Scientist: How does a small helical binder grip a surface where greasy strand residues lie among charged side chains? It has to cover the former without leaving the latter buried and unpaired. That is the problem on this Roadblock/LAMTOR2 domain-containing protein from Aphanomyces.

The target is: MIEADDMAWAMLVKDLKADQGHGPLCAGIVIYDPRGNVVYEEGWFREETSFEAKAAMFAVLADVVLARTHRIDLDGHVFHVVENVYGNLCAVGRRRKMGLISQRFPSGILVAVFRYPYSLQTAVPVVAKLGRRLRS

The starting minibinder, 73 residues long, is: SMSDEDTREYAEAILAYLEDMGISPELQELAKAVLGSPRLVALLKEFIAKHGGEYETLEQLFAEFREDLRRRQ

Structure prediction before any mutation:
């Protein structure tokens, strides 16, 4: 099941990696199940973040009350939350070098990061479109 | 336990978001003013300490901070 889920997730997230003018849009993707287990990861999340950091991030993203937390810290990579609508959030990294977008759906949470020169204006619509598909 | 530097980072993040989305020019100007004013950093830090948990986003918090500043004048 996990290998089949990995193949299915890889196909579903393909649009998040489409070239939008500066190479692949998203530099990293992680998907959690409802319990906080990582069921898919690639790129920056696989290569640059620890298991412990991803678990701590899940706790922040899964708890709507803690959504008043204005900061996500992934092994020293700090993101400041600038929008959070029922766990669907955007955050900006230091010096605008990275951005982070999460989308909640019934069977999990999708998180993507992108790097400069991409911006929230470009990345949010693409990630949110997948989020809406996962919720429908 | 926000520091002055953490408070500046909040203002930078809000400015980045508002610029990226092309919205709220008054809040953009306030964010710029905070980044250039130790007095406004101190006021924002105090506001966050009192009210930061009341809002979902830094944009909401920052908009309420603007109204708080207006009431002080």
């Amino acid at each position: 099941m996990i290998e089949a889920d990995d193949m299915a997730w890889a196909m579903l997230v393909k649009d998040l990696k489409a070239d939008q003018g500066h190479g692949p849009l998203c530099a990293g993707i992680v998907i959690y199940d409802p319990r906080g287990n990582v069921v898919y990861e690639e790129g920056w999340f696989r290569e640059e973040t620890s298991f412990e950091a991803k678990a701590a991030m899940f706790a922040v993203l899964a708890d709507v009350v803690l959504a008043r937390t204005h900061r996500i810290d992934l092994d020293g990579h700090v993101f400041h939350v600038v929008e959070n609508v029922y766990g669907n959030l955007c955050a900006v990294g230091r010096r605008r070098k990275m951005g982070l977008i999460s989308q909640r759906f019934p069977s999990g949470i999708l998180v993507a990061v992108f790097r400069y020169p991409y911006s929230l204006q470009t990345a949010v619509p693409v990630v949110a479109k997948l989020g809406r598909r996962l919720r429908s | 336990s926000m520091s002055d530097e953490d408070t500046r980072e909040y203002a930078e993040a809000i400015l980045a978001y508002l610029e990226d989305m092309g919205i709220s020019p008054e809040l953009q100007e306030l964010a710029k003013a905070v980044l250039g004013s130790p007095r406004l950093v101190a006021l924002l830090k105090e506001f966050i300490a009192k009210h930061g948990g009341e809002y979902e986003t830094l944009e909401q918090l920052f908009a309420e901070f603007r109204e708080d500043l207006r009431r002080r004048q």

Colleague: The binder's first helix lies across the target's His80, Val82 and Glu83, with salt bridges to target Arg94 and Arg96. All structures and binding effects here are computed rather than measured, so they may be mistaken.

Scientist: The first round puts valine in place of Ala16, which rests against target Arg96 from the first helix.

Colleague: The modelled interface improves, and valine is kept. It reaches target Val92 as well as Arg96, while binder Asp20 gains a salt bridge to that arginine. The extra methyl groups probably fill spare room.

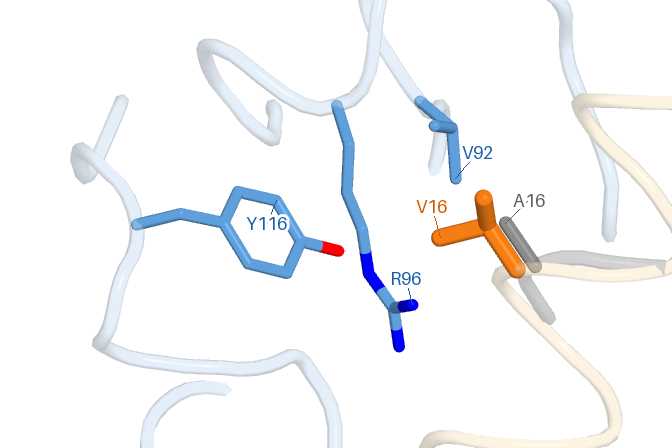
Valine (orange) in place of Ala16 (gray), with target Val92, Arg96 and Tyr116 (blue). Throughout, dashed lines are the polar contacts of just the one model drawn; some don't hold up in repeat predictions, and the text doesn't count them.

Scientist: What about serine in place of Ile14, which only grazes target Val82?

Colleague: That is expected to be a weaker binder, so isoleucine stays. Serine grazes the same valine. Binder Gly53 gains a backbone hydrogen bond to target Arg68, but binder Tyr10 loses its packing against target His80, so the cost may be indirect.

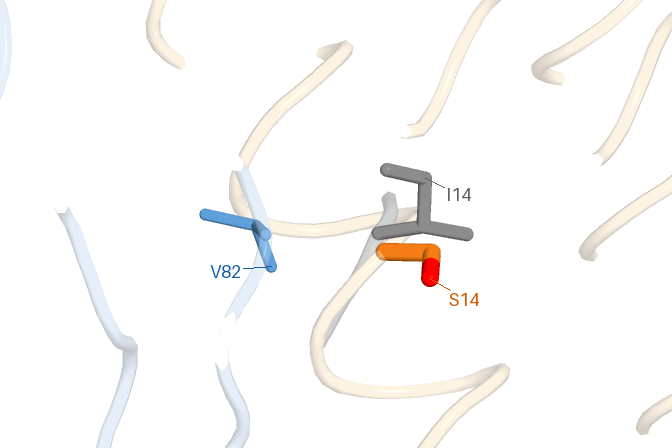
Serine in place of Ile14, with target Val82.

Scientist: And valine in place of Tyr17? This first-helix tyrosine lies against target Val82, Glu83 and Leu120, and hydrogen-bonds to the glutamate.

Colleague: The modelled interface deteriorates sharply, with no reliable placement for the binder. Valine probably cannot span that patch, and it has no hydroxyl to offer. Tyrosine stays.

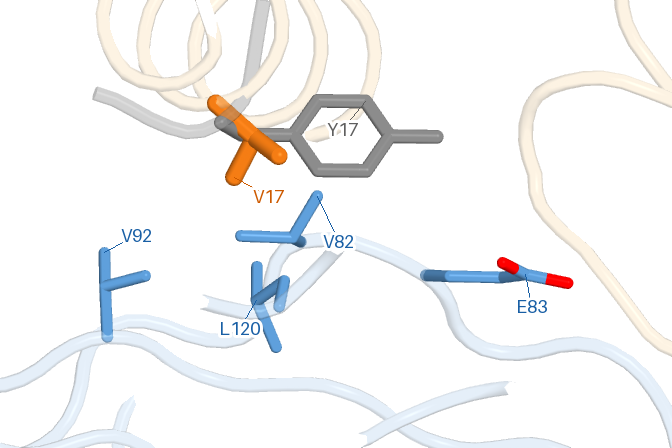
Valine in place of Tyr17, with target Val82, Glu83, Val92 and Leu120.

Scientist: A turn along, valine goes in place of Met21, which touches target Leu120 and Gln121.

Colleague: A weaker binder is expected, so methionine remains. Valine makes no lasting contact, suggesting that this spot takes a longer side chain to reach.

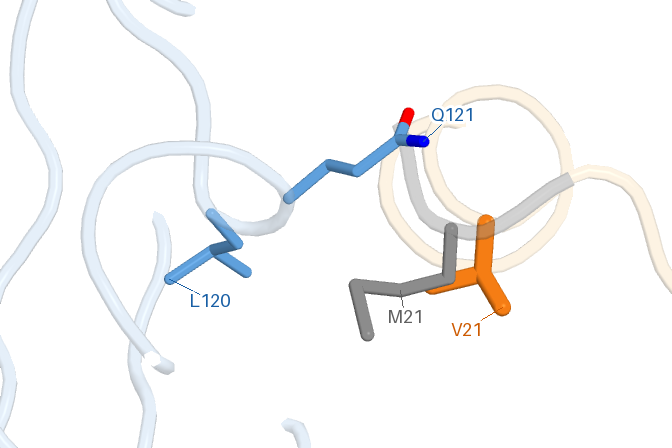
Valine in place of Met21, with target Leu120 and Gln121.

Scientist: Next come histidine in place of Tyr17 and glutamine in place of Asp20. The tyrosine covers its patch around target Glu83, while the aspartate pairs with target Arg96, touches Ser119, and hydrogen-bonds to Tyr116 and the Leu120 backbone.

Colleague: This is expected to be a much weaker binder, and both are dropped. No dependable pose emerges. A smaller ring and a lost charge could each hurt, but their effects cannot be separated.

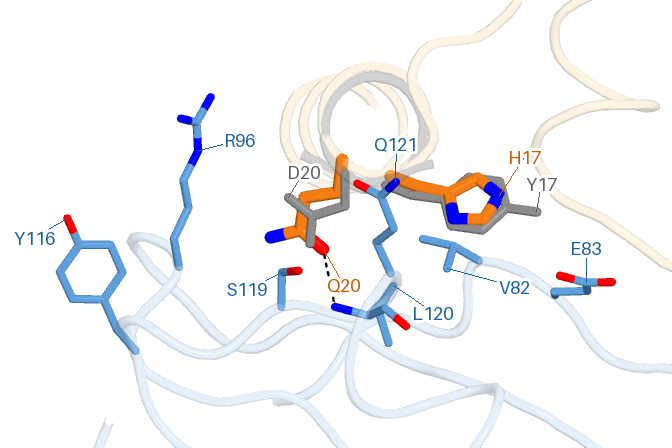
Histidine and glutamine in place of Tyr17 and Asp20, with target Val82, Glu83, Arg96, Tyr116 and Leu120.

Scientist: How about arginine in place of Glu12, a first-helix residue that brushes target Arg95?

Colleague: The modelled interface deteriorates, so glutamate is retained. Arginine finds no steady partner, and its positive charge may be unwelcome beside the target's arginine-rich loop.

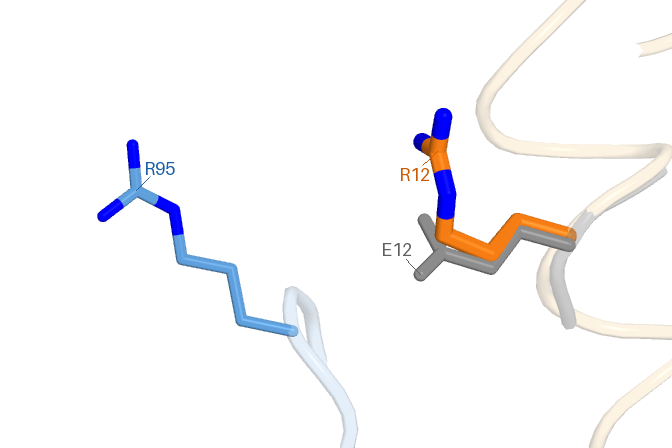
Arginine in place of Glu12, with target Arg95.

Scientist: Now take histidine in place of Glu9, with glutamine in place of Tyr17. Glu9 hydrogen-bonds to target His80 and forms a salt bridge with Arg94, and the tyrosine sits as before.

Colleague: Together they are expected to make a far weaker binder, and neither is kept. The binder cannot be placed with confidence. Losing both a salt bridge and an aromatic ring is a plausible cause.

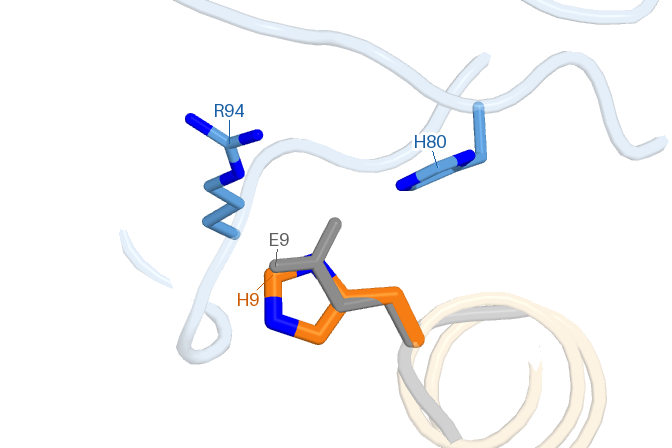
Histidine in place of Glu9, laid onto the earlier design's pose, with target His80 and Arg94.

Scientist: What of phenylalanine in place of Tyr10 and glutamate in place of Asp20? Tyr10 touches target His70 and His80, hydrogen-bonding to the former, and Asp20 has its network around target Arg96.

Colleague: The modelled interface deteriorates, and the pair is set aside. Phenylalanine only skims target His80 and Val81. Glutamate keeps target Ser119 and the Leu120 backbone but loses Arg96 and Tyr116. The missing hydroxyl, the longer acid or both could be responsible.

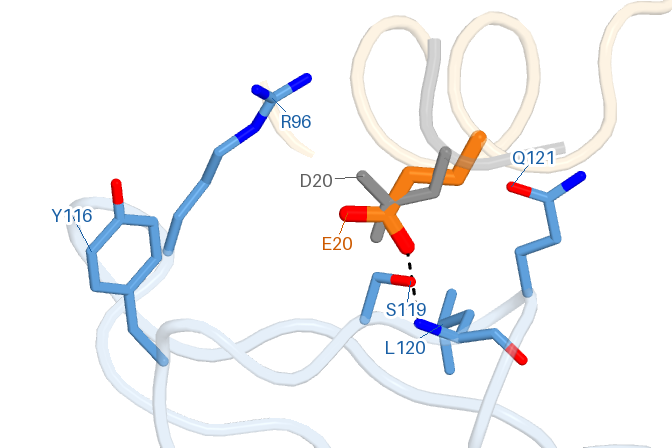
Glutamate in place of Asp20, with target Arg96, Tyr116, Ser119 and Leu120.

Scientist: On the fourth helix, alanine goes in place of Leu58, which leans on target Val82.

Colleague: That is expected to be a much stronger binder, and it becomes the best design so far. Alanine still touches Val82, and their backbones now share a hydrogen bond. Binder Glu56 also bonds backbone to backbone with target Asn84 and meets Val85. The smaller side chain probably lets the main chain approach the target's strand.

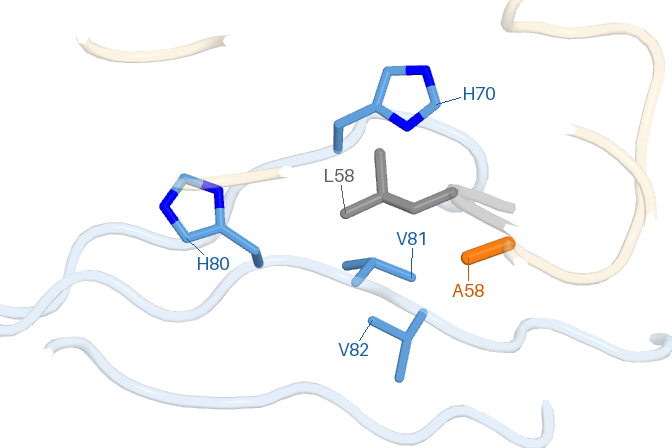
Alanine in place of Leu58, with target His70, His80, Val81 and Val82.

Scientist: The next round combines serine in place of Ile14, still grazing target Val82, with threonine in place of Glu19, which forms a salt bridge to target Arg96.

Colleague: The modelled interface improves, and both carry forward. Serine hardly touches the target and threonine has no stable contact, but binder Tyr17 gains packing against target Glu83 and Cys90. Perhaps the helix settles differently. Serine alone hurt in an earlier design, and neither mutation can take sole credit here.

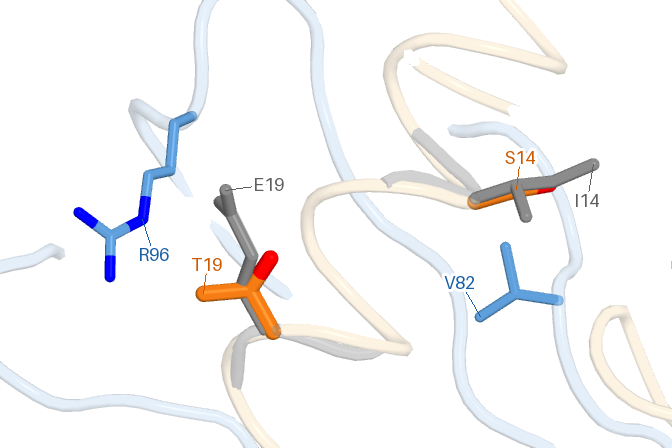
Serine and threonine in place of Ile14 and Glu19, with target Val82 and Arg96.

Scientist: Suppose leucine goes in place of both Ala13, which sits against target His80 and Val92, and Ala58, which meets target Val82.

Colleague: A far weaker binder is expected, with no trustworthy pose, so both alanines stay. Crowding at either site could explain it.

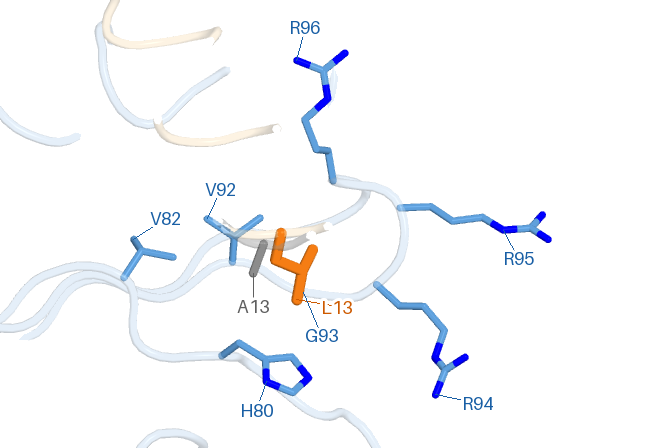
Leucine in place of Ala13, with target His80, Val82, Val92 and Arg94.

Scientist: And just leucine in place of Ala58, with its backbone bond to target Val82?

Colleague: The modelled interface deteriorates greatly, and alanine stays. Leucine touches Val82, but the backbone bond disappears. Binder Tyr17, Asp20 and Glu56 also lose target Cys90, Ser119 and Val85, respectively. Bulk here seems to prop the partners apart.

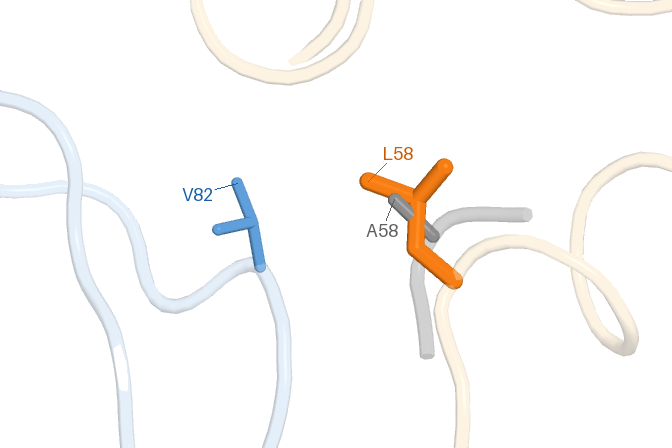
Leucine in place of Ala58, with target Val82.

Scientist: What about lysine in place of Tyr10, which by now only brushes target His80 and Val81?

Colleague: The modelled interface is about as good as before, and tyrosine stays. Lysine hydrogen-bonds to the backbones of target Arg68 and Val81, binder Asp6 meets target Arg71, and binder Glu56 pairs with Arg68. However, binder Ala13 loses target His80 and binder Asp20 loses target Ser119, so the changes may cancel.

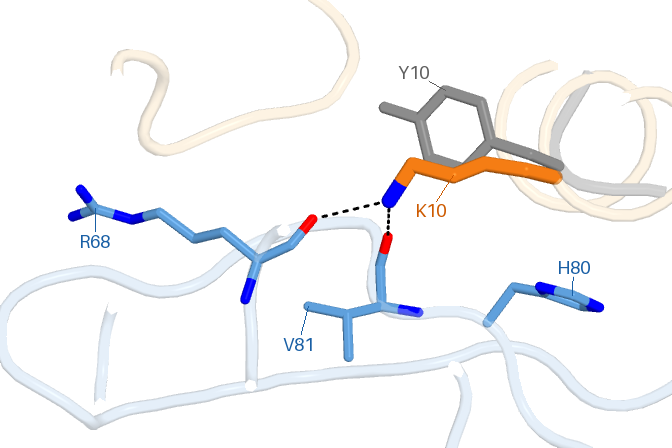
Lysine in place of Tyr10, with target Arg68, His80 and Val81.

Scientist: And asparagine in place of that same lightly touching Tyr10?

Colleague: This one is expected to be a weaker binder and is not kept. Asparagine just grazes target His80. So small a change in contacts does not explain the result.

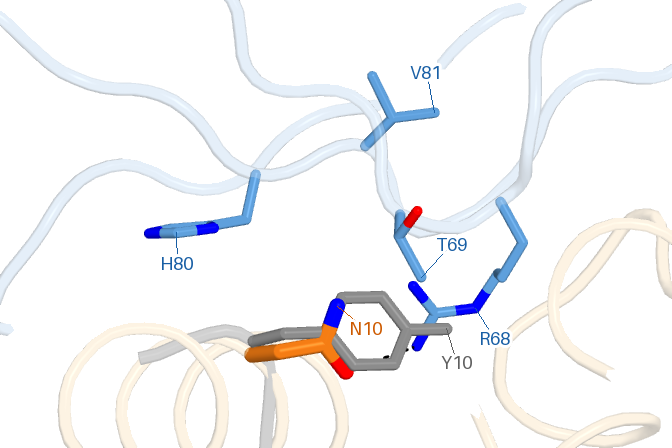
Asparagine in place of Tyr10, with target Arg68, Thr69, His80 and Val81.

Scientist: Next, valine goes in place of both Ala13, against target His80 and Val92, and Asp20, bonded to target Arg96, Tyr116 and Leu120.

Colleague: The modelled interface deteriorates severely, leaving no convincing pose, and both are discarded. Valine may crowd position 13, and it cannot make the aspartate's polar bonds, but the blame cannot be divided.

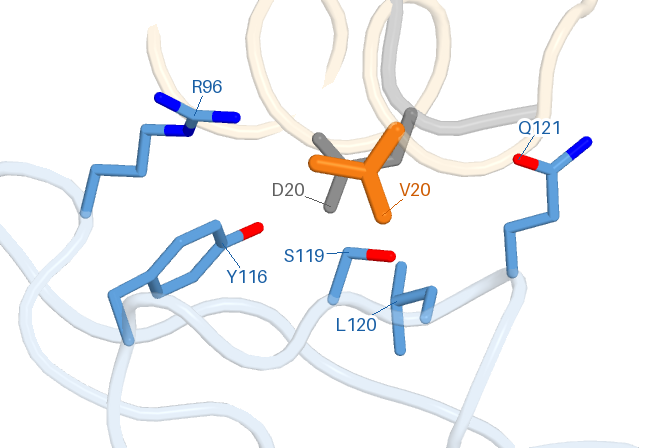
Valine in place of Asp20, laid onto the earlier design's pose, with target Arg96, Tyr116, Ser119 and Leu120.

Scientist: How about asparagine in place of Glu9, the partner of target His80 and Arg94, plus phenylalanine in place of Glu56, the loop residue meeting target Asn84 and Val85?

Colleague: Predicted binding is essentially unchanged, and neither is adopted. Asparagine touches both partners, with a hydrogen bond to Arg94 replacing the salt bridge. Phenylalanine keeps the backbone bond to Asn84 and lies against target Tyr86. New contacts elsewhere, including binder Ile48 with target Thr69, may offset any loss.

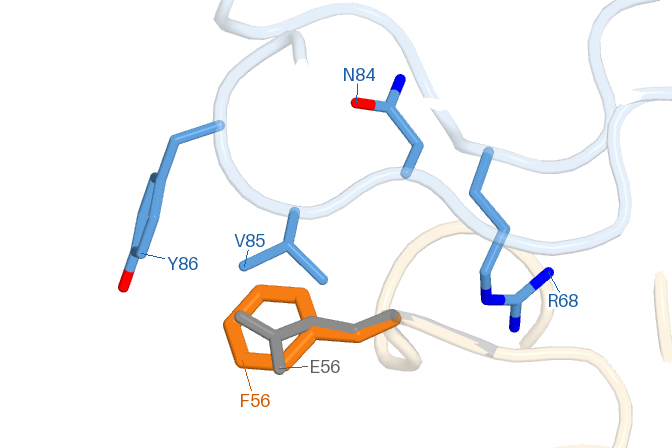
Phenylalanine in place of Glu56, with target Arg68, Asn84, Val85 and Tyr86.

Scientist: Which design comes out best overall?

Colleague: The one carrying Ser14, Val16, Thr19 and Ala58, which is expected to be a much stronger binder than the start.

Its sequence is: SMSDEDTREYAEASLVYLTDMGISPELQELAKAVLGSPRLVALLKEFIAKHGGEYETAEQLFAEFREDLRRRQ

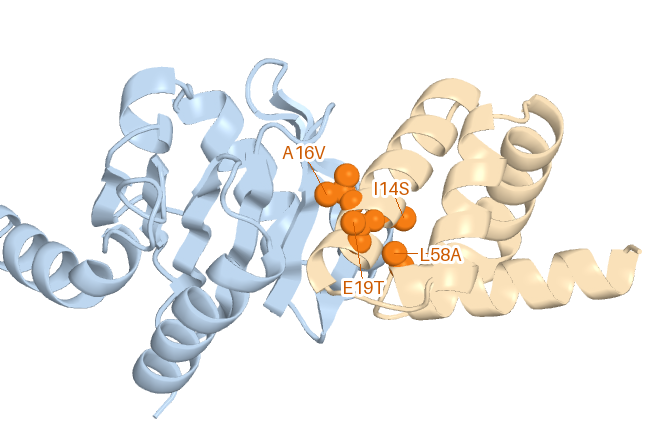
The whole final complex, with the target pale blue, the binder pale orange and side chains that differ from the start as orange spheres.

Scientist: So what does this target want from a binder?

Colleague: The predictions favor a first helix that combines packing with well-placed polar groups. Binder Tyr17 covers target Val82, Cys90 and Leu120 while bonding to Glu83, and the short acid Asp20 links target Arg96, Tyr116 and the Leu120 backbone. Binder Val16 adds modest bulk against target Val92, and binder Met21 has the reach for target Leu120. Position 9 appears to suit a polar partner for target His80 and Arg94.

They also favor a small residue at binder position 58, apparently so that the backbone there and at 56 can pair with the target's strand. They argue against leucine at 58, arginine at 12, asparagine at 10 and valine at 17 or 21. Enlarging Ala13 or replacing Asp20 also looks risky, although that evidence comes only from paired mutations.